Client: How does a binder cover a greasy surface of helix and strands while accommodating the arginines around it? My target is a Burkholderia protein containing a transcriptional coactivator p15 (PC4) C-terminal domain.

Target sequence: MARAEVCMKTSIVLRRSSQTIEIDTLSYRGRVEVVLQRHYVDEEGVSHPSGTSIRVPLSSLSRLIKALSAVNETLLGQEGSQ

Starting minibinder: MSEEISERDVEEYILMILRYMSMPTVNKGAASALARDFLREYYKYLSSLSPPQAAVILKDFQEFLGRIIRVLQRIDRRLKEEEEEED

Predicted complex (target, then binder):
């Protein structure tokens, strides 16, 4: 129980909305996972979960980074830009 | 319909890729298929805009995606360093 928290928290604001993606690293029952979850920030600035959480096991993290980087590199190459 | 959906779809496709990559059984194939579908639709959307507008939209998305990647890379690096310090 005492090991459910990890020090790395980041909030990434979604475009054109008051929504964010919260990225936390949690150690839960001896397993480390990266958790991403959409949040909604209300008028008072309070953040509430507003979508499905996505849990990425540590063993899958490098694979996820590689997949996202491949998409990003394709976009930077401006493939299909006409 | 495509204008509203395209910007939301970009963020939704990123979240869907993240979701599929987190699945234990069929994460690689599904994530790759979603990425290809997304790129096809996204380029189609960008082609419907003026070049200056398309550049802004693409830059905004690239910055958003880049931020996610950098956060995940930082986490991955830190966790690997912690493992290496254990016996």

Consultant: Hydrophobic side chains must fit closely enough to exclude water, while charged groups need solvent or a partner. This binder approaches the problem with three helices. All structures and binding changes here are computed, reflecting a model's assessment of each interface rather than measurements.

Client: Trial 1 makes the binder swaps S22W+D60Q. S22 touches target V56 and hydrogen-bonds to the R55 backbone, while D60 rests against target R15. What happens?

Consultant: Predicted affinity is about the same, so the start remains the running best. W22 lies against target R55 without the hydrogen bond, and Q60 only grazes target R15. Contacts with target I12, I21 and I54 are lost elsewhere, possibly offsetting whatever the large ring adds.

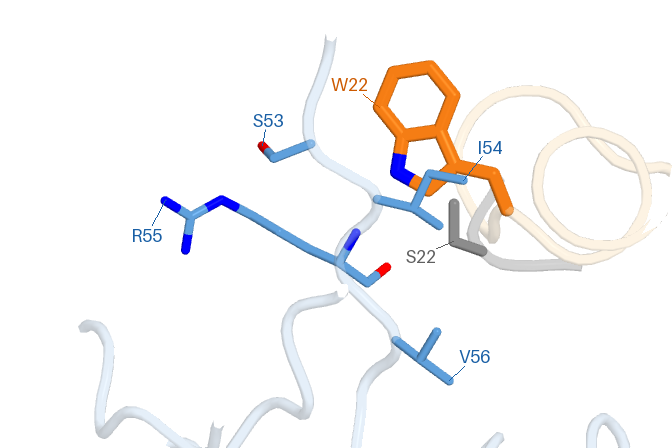
S22W beside target R55 and V56, with the old side chain gray, the new one orange and target residues blue. The close-ups each come from a single predicted structure, whose polar contacts are dashed; the discussion ignores those that don't recur across predictions.

Client: Trial 2 is R67W, in helix 3, where the arginine leans on target I12.

Consultant: The swap is expected to neither help nor hurt, and is dropped. Tryptophan meets the same isoleucine, suggesting that arginine's carbon chain already supplies enough nonpolar surface there.

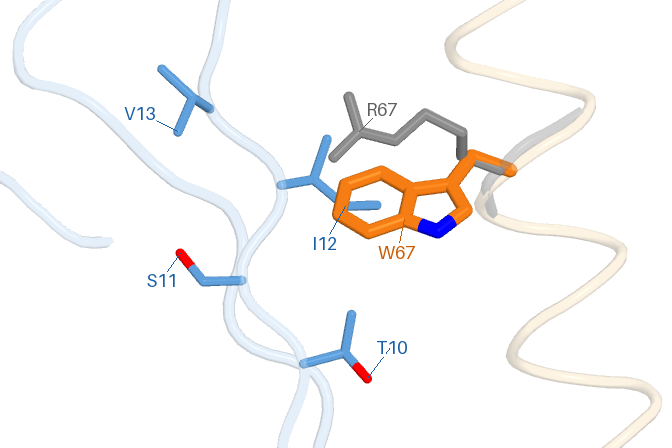
R67W near target T10, I12 and V13.

Client: Binder I68 also touches target I12. What about I68R in trial 3?

Consultant: It underperforms the running best in silico by a wide margin and is discarded. No reliable bound arrangement emerges, so its contacts are unknown. The likely problem is a long, charged side chain forced among hydrophobic ones, shedding water without finding a partner.

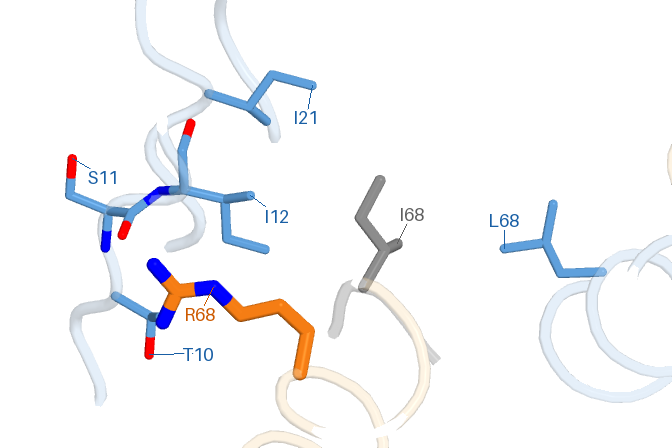
I68R laid onto the earlier design's pose, near target I12, I21 and L68.

Client: Trial 4 is N27R+L65K. N27, in a binder loop, brushes target R63, and L65 in helix 3 contacts target L68, V71 and N72.

Consultant: The modelled interface holds level, and neither swap stays. R27 finds no lasting partner. K65 keeps target L68 and N72 but loses V71, and some helix 1 contacts disappear. Lysine may pack with its carbon chain while its charge reaches water.

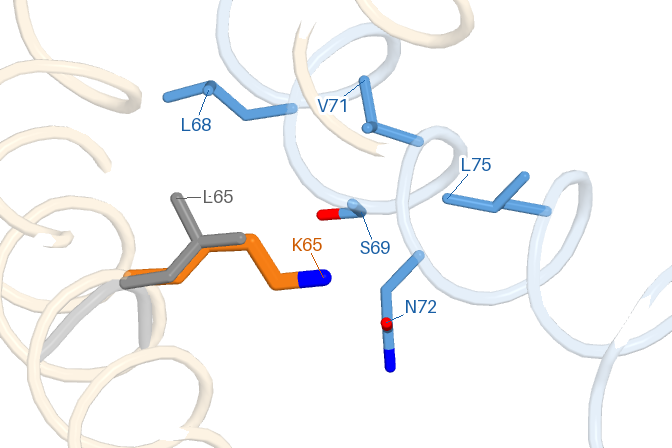
L65K beside target L68, V71 and N72.

Client: Trial 5 is R19M+S22W, both in helix 1. R19 lies on target I54, and S22 meets target R55 and V56.

Consultant: Predicted affinity hardly moves, so the running best stands. Neither new residue holds a steady contact, the binder shifts, and its E12 loses a salt bridge to target R38. The contacts do not explain why these losses cost so little.

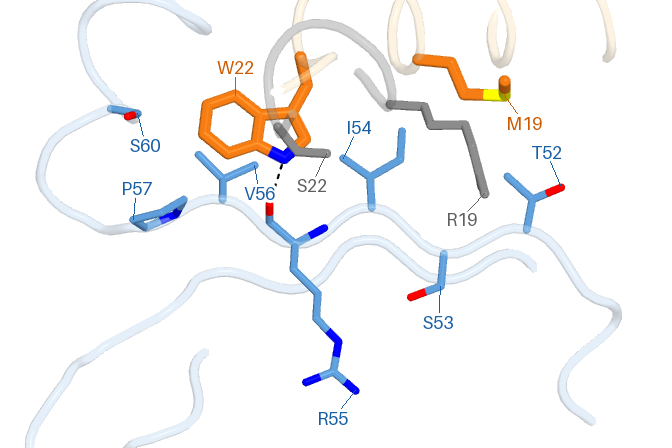
R19M+S22W near target I54, R55 and V56.

Client: Trial 6, E12D, shortens the side chain that bridges to target R38. Does that matter?

Consultant: This is expected to be an equally strong binder, and it is not adopted. D12 keeps the bridge, so either length of acid apparently reaches the arginine.

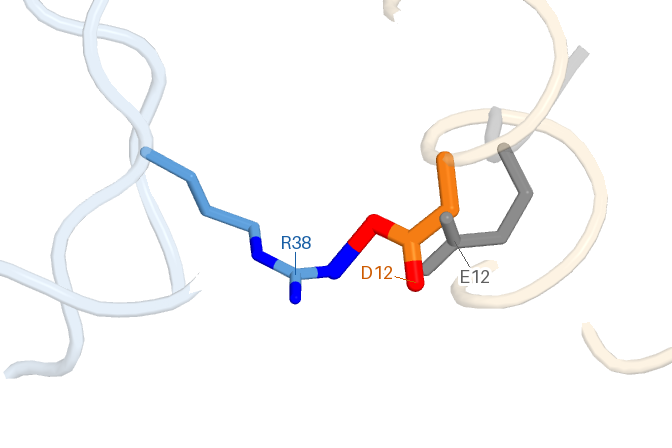
E12D with target R38.

Client: Trial 7 is V10I+R19E. Binder V10 has no consistent target contact, and R19 touches target I54.

Consultant: It roughly ties the running best in silico and is set aside. I10 likewise has no partner, and E19 still rests on target I54. Tolerance of a reversed charge suggests that binder position 19 need not be positive.

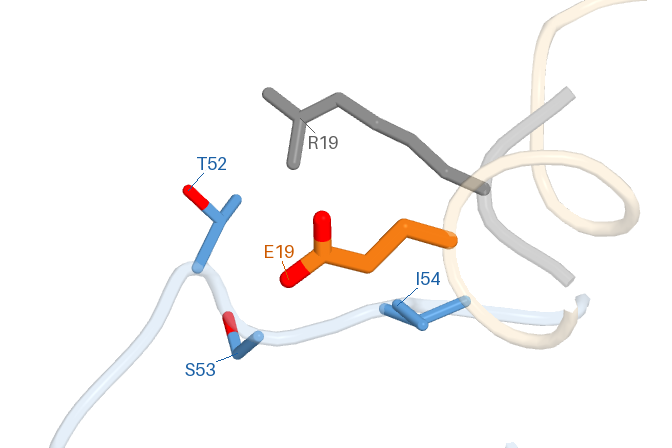
R19E beside target T52, S53 and I54.

Client: And R19Q alone in trial 8, at that same contact with target I54?

Consultant: Predicted affinity is similar, so arginine stays. Q19 retains the contact and hydrogen-bonds to target T52, but binder L18 leaves target I54 and binder S22 loses its hydrogen bond. Gains and losses may cancel.

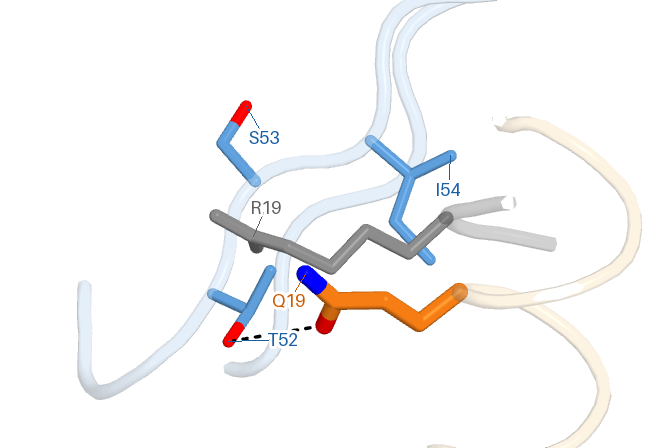
R19Q beside target T52, S53 and I54.

Client: Trial 9 is Y43R+K80S. Y43 in helix 2 covers target L75 and E79, while K80 in helix 3 hydrogen-bonds to target S62.

Consultant: The modelled interface neither improves nor deteriorates, and both swaps are dropped. R43 meets target Q78 instead, and S80 has no stable partner. The original contacts may contribute little, as is common for hydrogen bonds that water can replace.

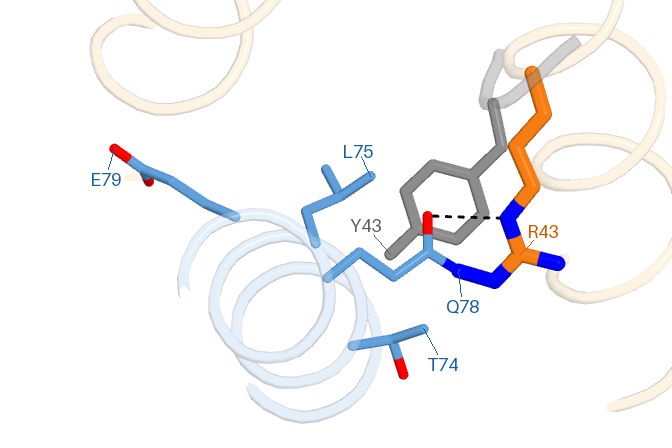
Y43R near target L75, Q78 and E79.

Client: Trial 10 is D60E+Q73R, in helix 3. D60 touches target R15, and Q73 touches target I65.

Consultant: Together they leave predicted affinity about where it is, so the start is still the running best. Both keep their contacts, with E60 adding a salt bridge to target R15 and R73 a hydrogen bond to target S69. Binder S22 loses its bond to the target backbone. The new polar links may only repay that loss and the cost of displacing water.

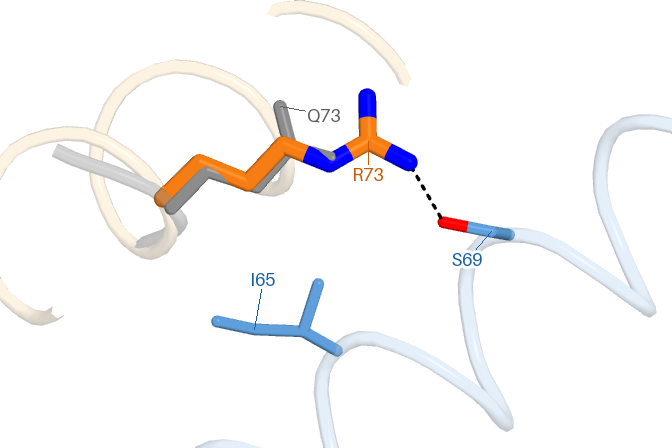
Q73R with target I65 and S69.

Client: Trial 11 is L18I+V71A. Binder L18 in helix 1 sits against target I54, L64 and L68. Binder V71 in helix 3 meets target T10 and I23.

Consultant: The pair outperforms the start in silico and becomes the running best. I18 keeps target L64 and L68 and trades I54 for L36, while A71 retains only target T10. Binder S22, D76 and K80 lose hydrogen bonds, so better shape matching is a plausible cause. It could come from isoleucine's branching, alanine's smaller size or both.

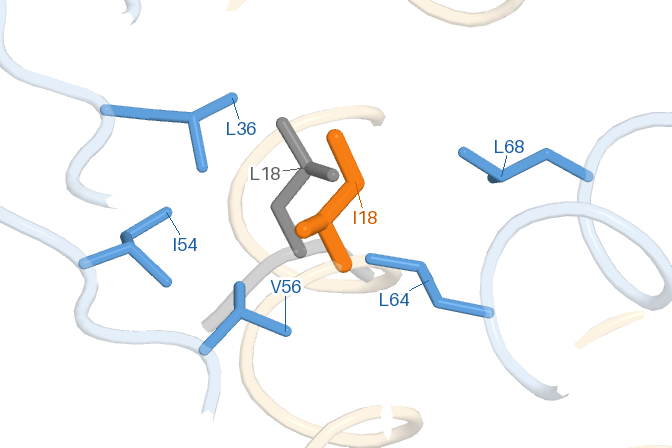
L18I among target L36, I54, L64 and L68.

Client: On that design, trial 12 makes R67E+R78H. These helix 3 arginines touch target I12 and M8, respectively.

Consultant: Little change in binding is expected, and neither is kept. E67 still lies on target I12, and H78 contacts target V6 instead. With arginine, tryptophan and glutamate all tolerated, binder position 67 seems undemanding.

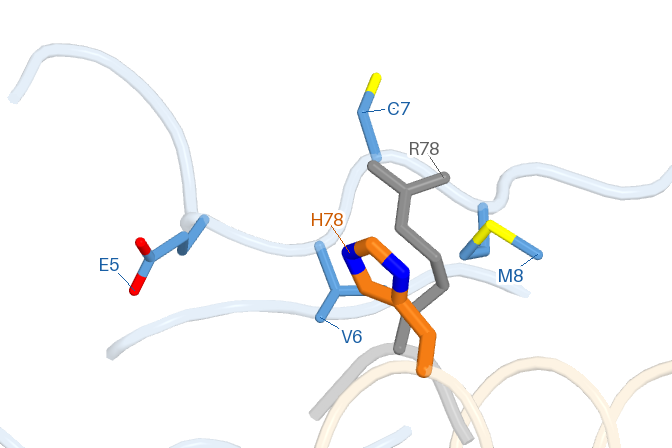
R78H near target V6 and M8.

Client: Trial 13 is S22A+A54R. Binder S22 now just rests on target V56, and binder A54 in helix 3 has no regular partner.

Consultant: The variant matches the running best in silico without replacing it. A22 keeps the valine contact, and R54 gains none. The serine hydroxyl looks dispensable, consistent with its hydrogen bond already being absent.

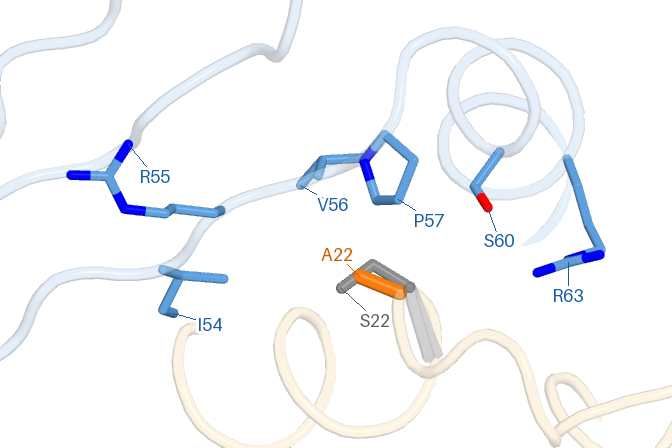
S22A near target R55, V56 and S60.

Client: Trial 14 is Q62L+L79Y, in helix 3. Q62 skims target N72, L75 and L76, while L79 contacts target M8, V32 and L58.

Consultant: Predicted affinity is essentially unchanged, and the pair is left behind. L62 settles onto target L75 and L76, while Y79 keeps target V32 and L58 but loses M8. Binder M21 also leaves target L64, so packing may be redistributed more than increased.

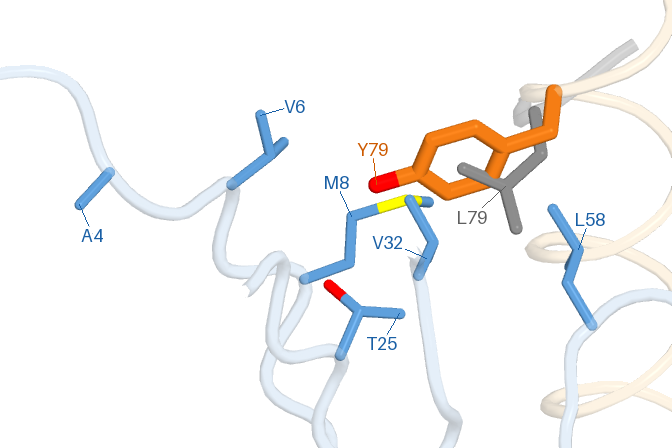
L79Y near target M8, V32 and L58.

Client: Trial 15 is I14L, in helix 1, where the isoleucine makes no persistent target contact. How does it fare?

Consultant: The modelled interface improves, and I14L joins the running best. The leucine only brushes target L68, but binder E12 now packs against target R38, and binder I68 against target I23. The benefit may be indirect, with leucine's shape and greater liking for helices helping the binder settle.

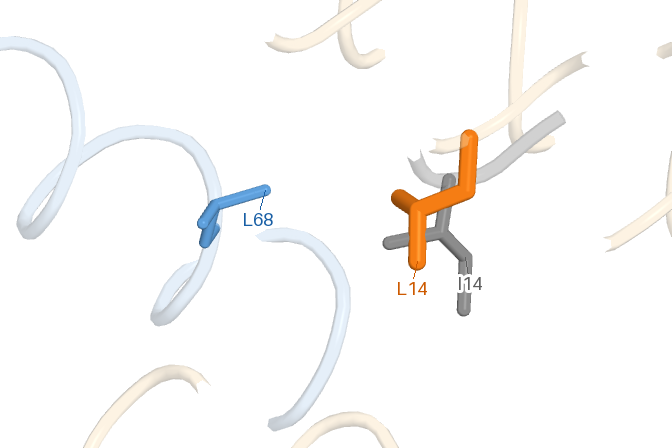
I14L with target L68.

Client: Trial 16 is L58A+Q73R, in helix 3. Binder L58 touches target L75, and Q73 lies against target I65.

Consultant: This is expected to be a stronger binder than the running best, and both swaps are kept. A58 gives up its contact, and binder I68 loses target I23. R73 keeps target I65 and hydrogen-bonds to S69. That bond also forms with D60E+Q73R, without a gain, so it cannot simply take the credit. The smaller alanine or the changed background may matter.

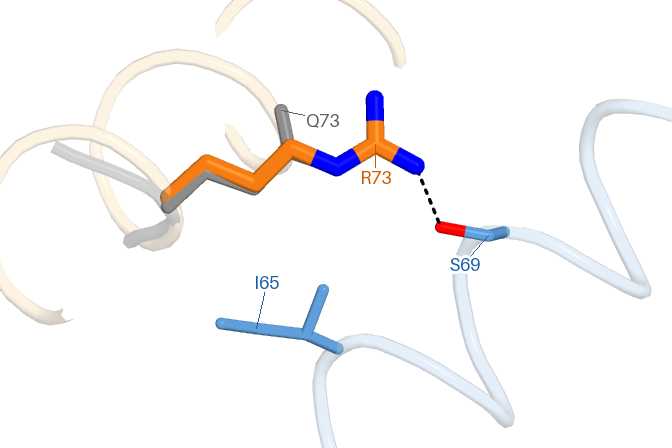
Q73R beside target I65 and S69.

Client: Which design is best overall?

Consultant: The one carrying I14L+L18I+L58A+V71A+Q73R. Its predicted affinity is far higher than the start's, and its interface is modelled with confidence.

Final sequence: MSEEISERDVEEYLLMIIRYMSMPTVNKGAASALARDFLREYYKYLSSLSPPQAAVIAKDFQEFLGRIIRALRRIDRRLKEEEEEED

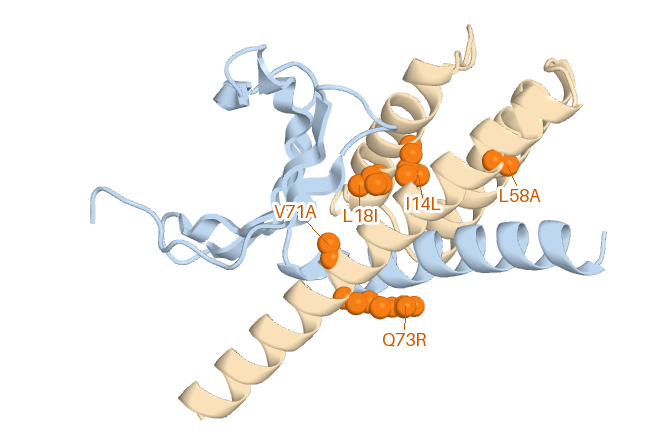
The final complex, with the target pale blue, the binder pale orange and side chains that differ from the start as orange spheres.

Client: So what does this target want from a binder?

Consultant: The predictions favor a broad, closely fitting hydrophobic face. Binder L15, F64, I68 and I75 cover the target's strands. Binder M21, L39, Y42, F61, L65, I69 and L72 line its helix, and I18 spans both surfaces. Many of these are never varied, so their roles are inferred from contacts. Around them, binder E7 and E11 pair with target R15, E12 with target R38, and R73 with target S69.

The predictions also favor modest reshaping of the binder: leucine at 14, isoleucine at 18 together with alanine at 71, and alanine at 58 together with arginine at 73. Variants with extra aromatic bulk at 22, 67 or 79 bring no predicted gain, and an added polar bond guarantees none. Charge appears tolerable at 19, 65 and 67, but the predictions favor keeping binder position 68 hydrophobic and avoiding arginine there.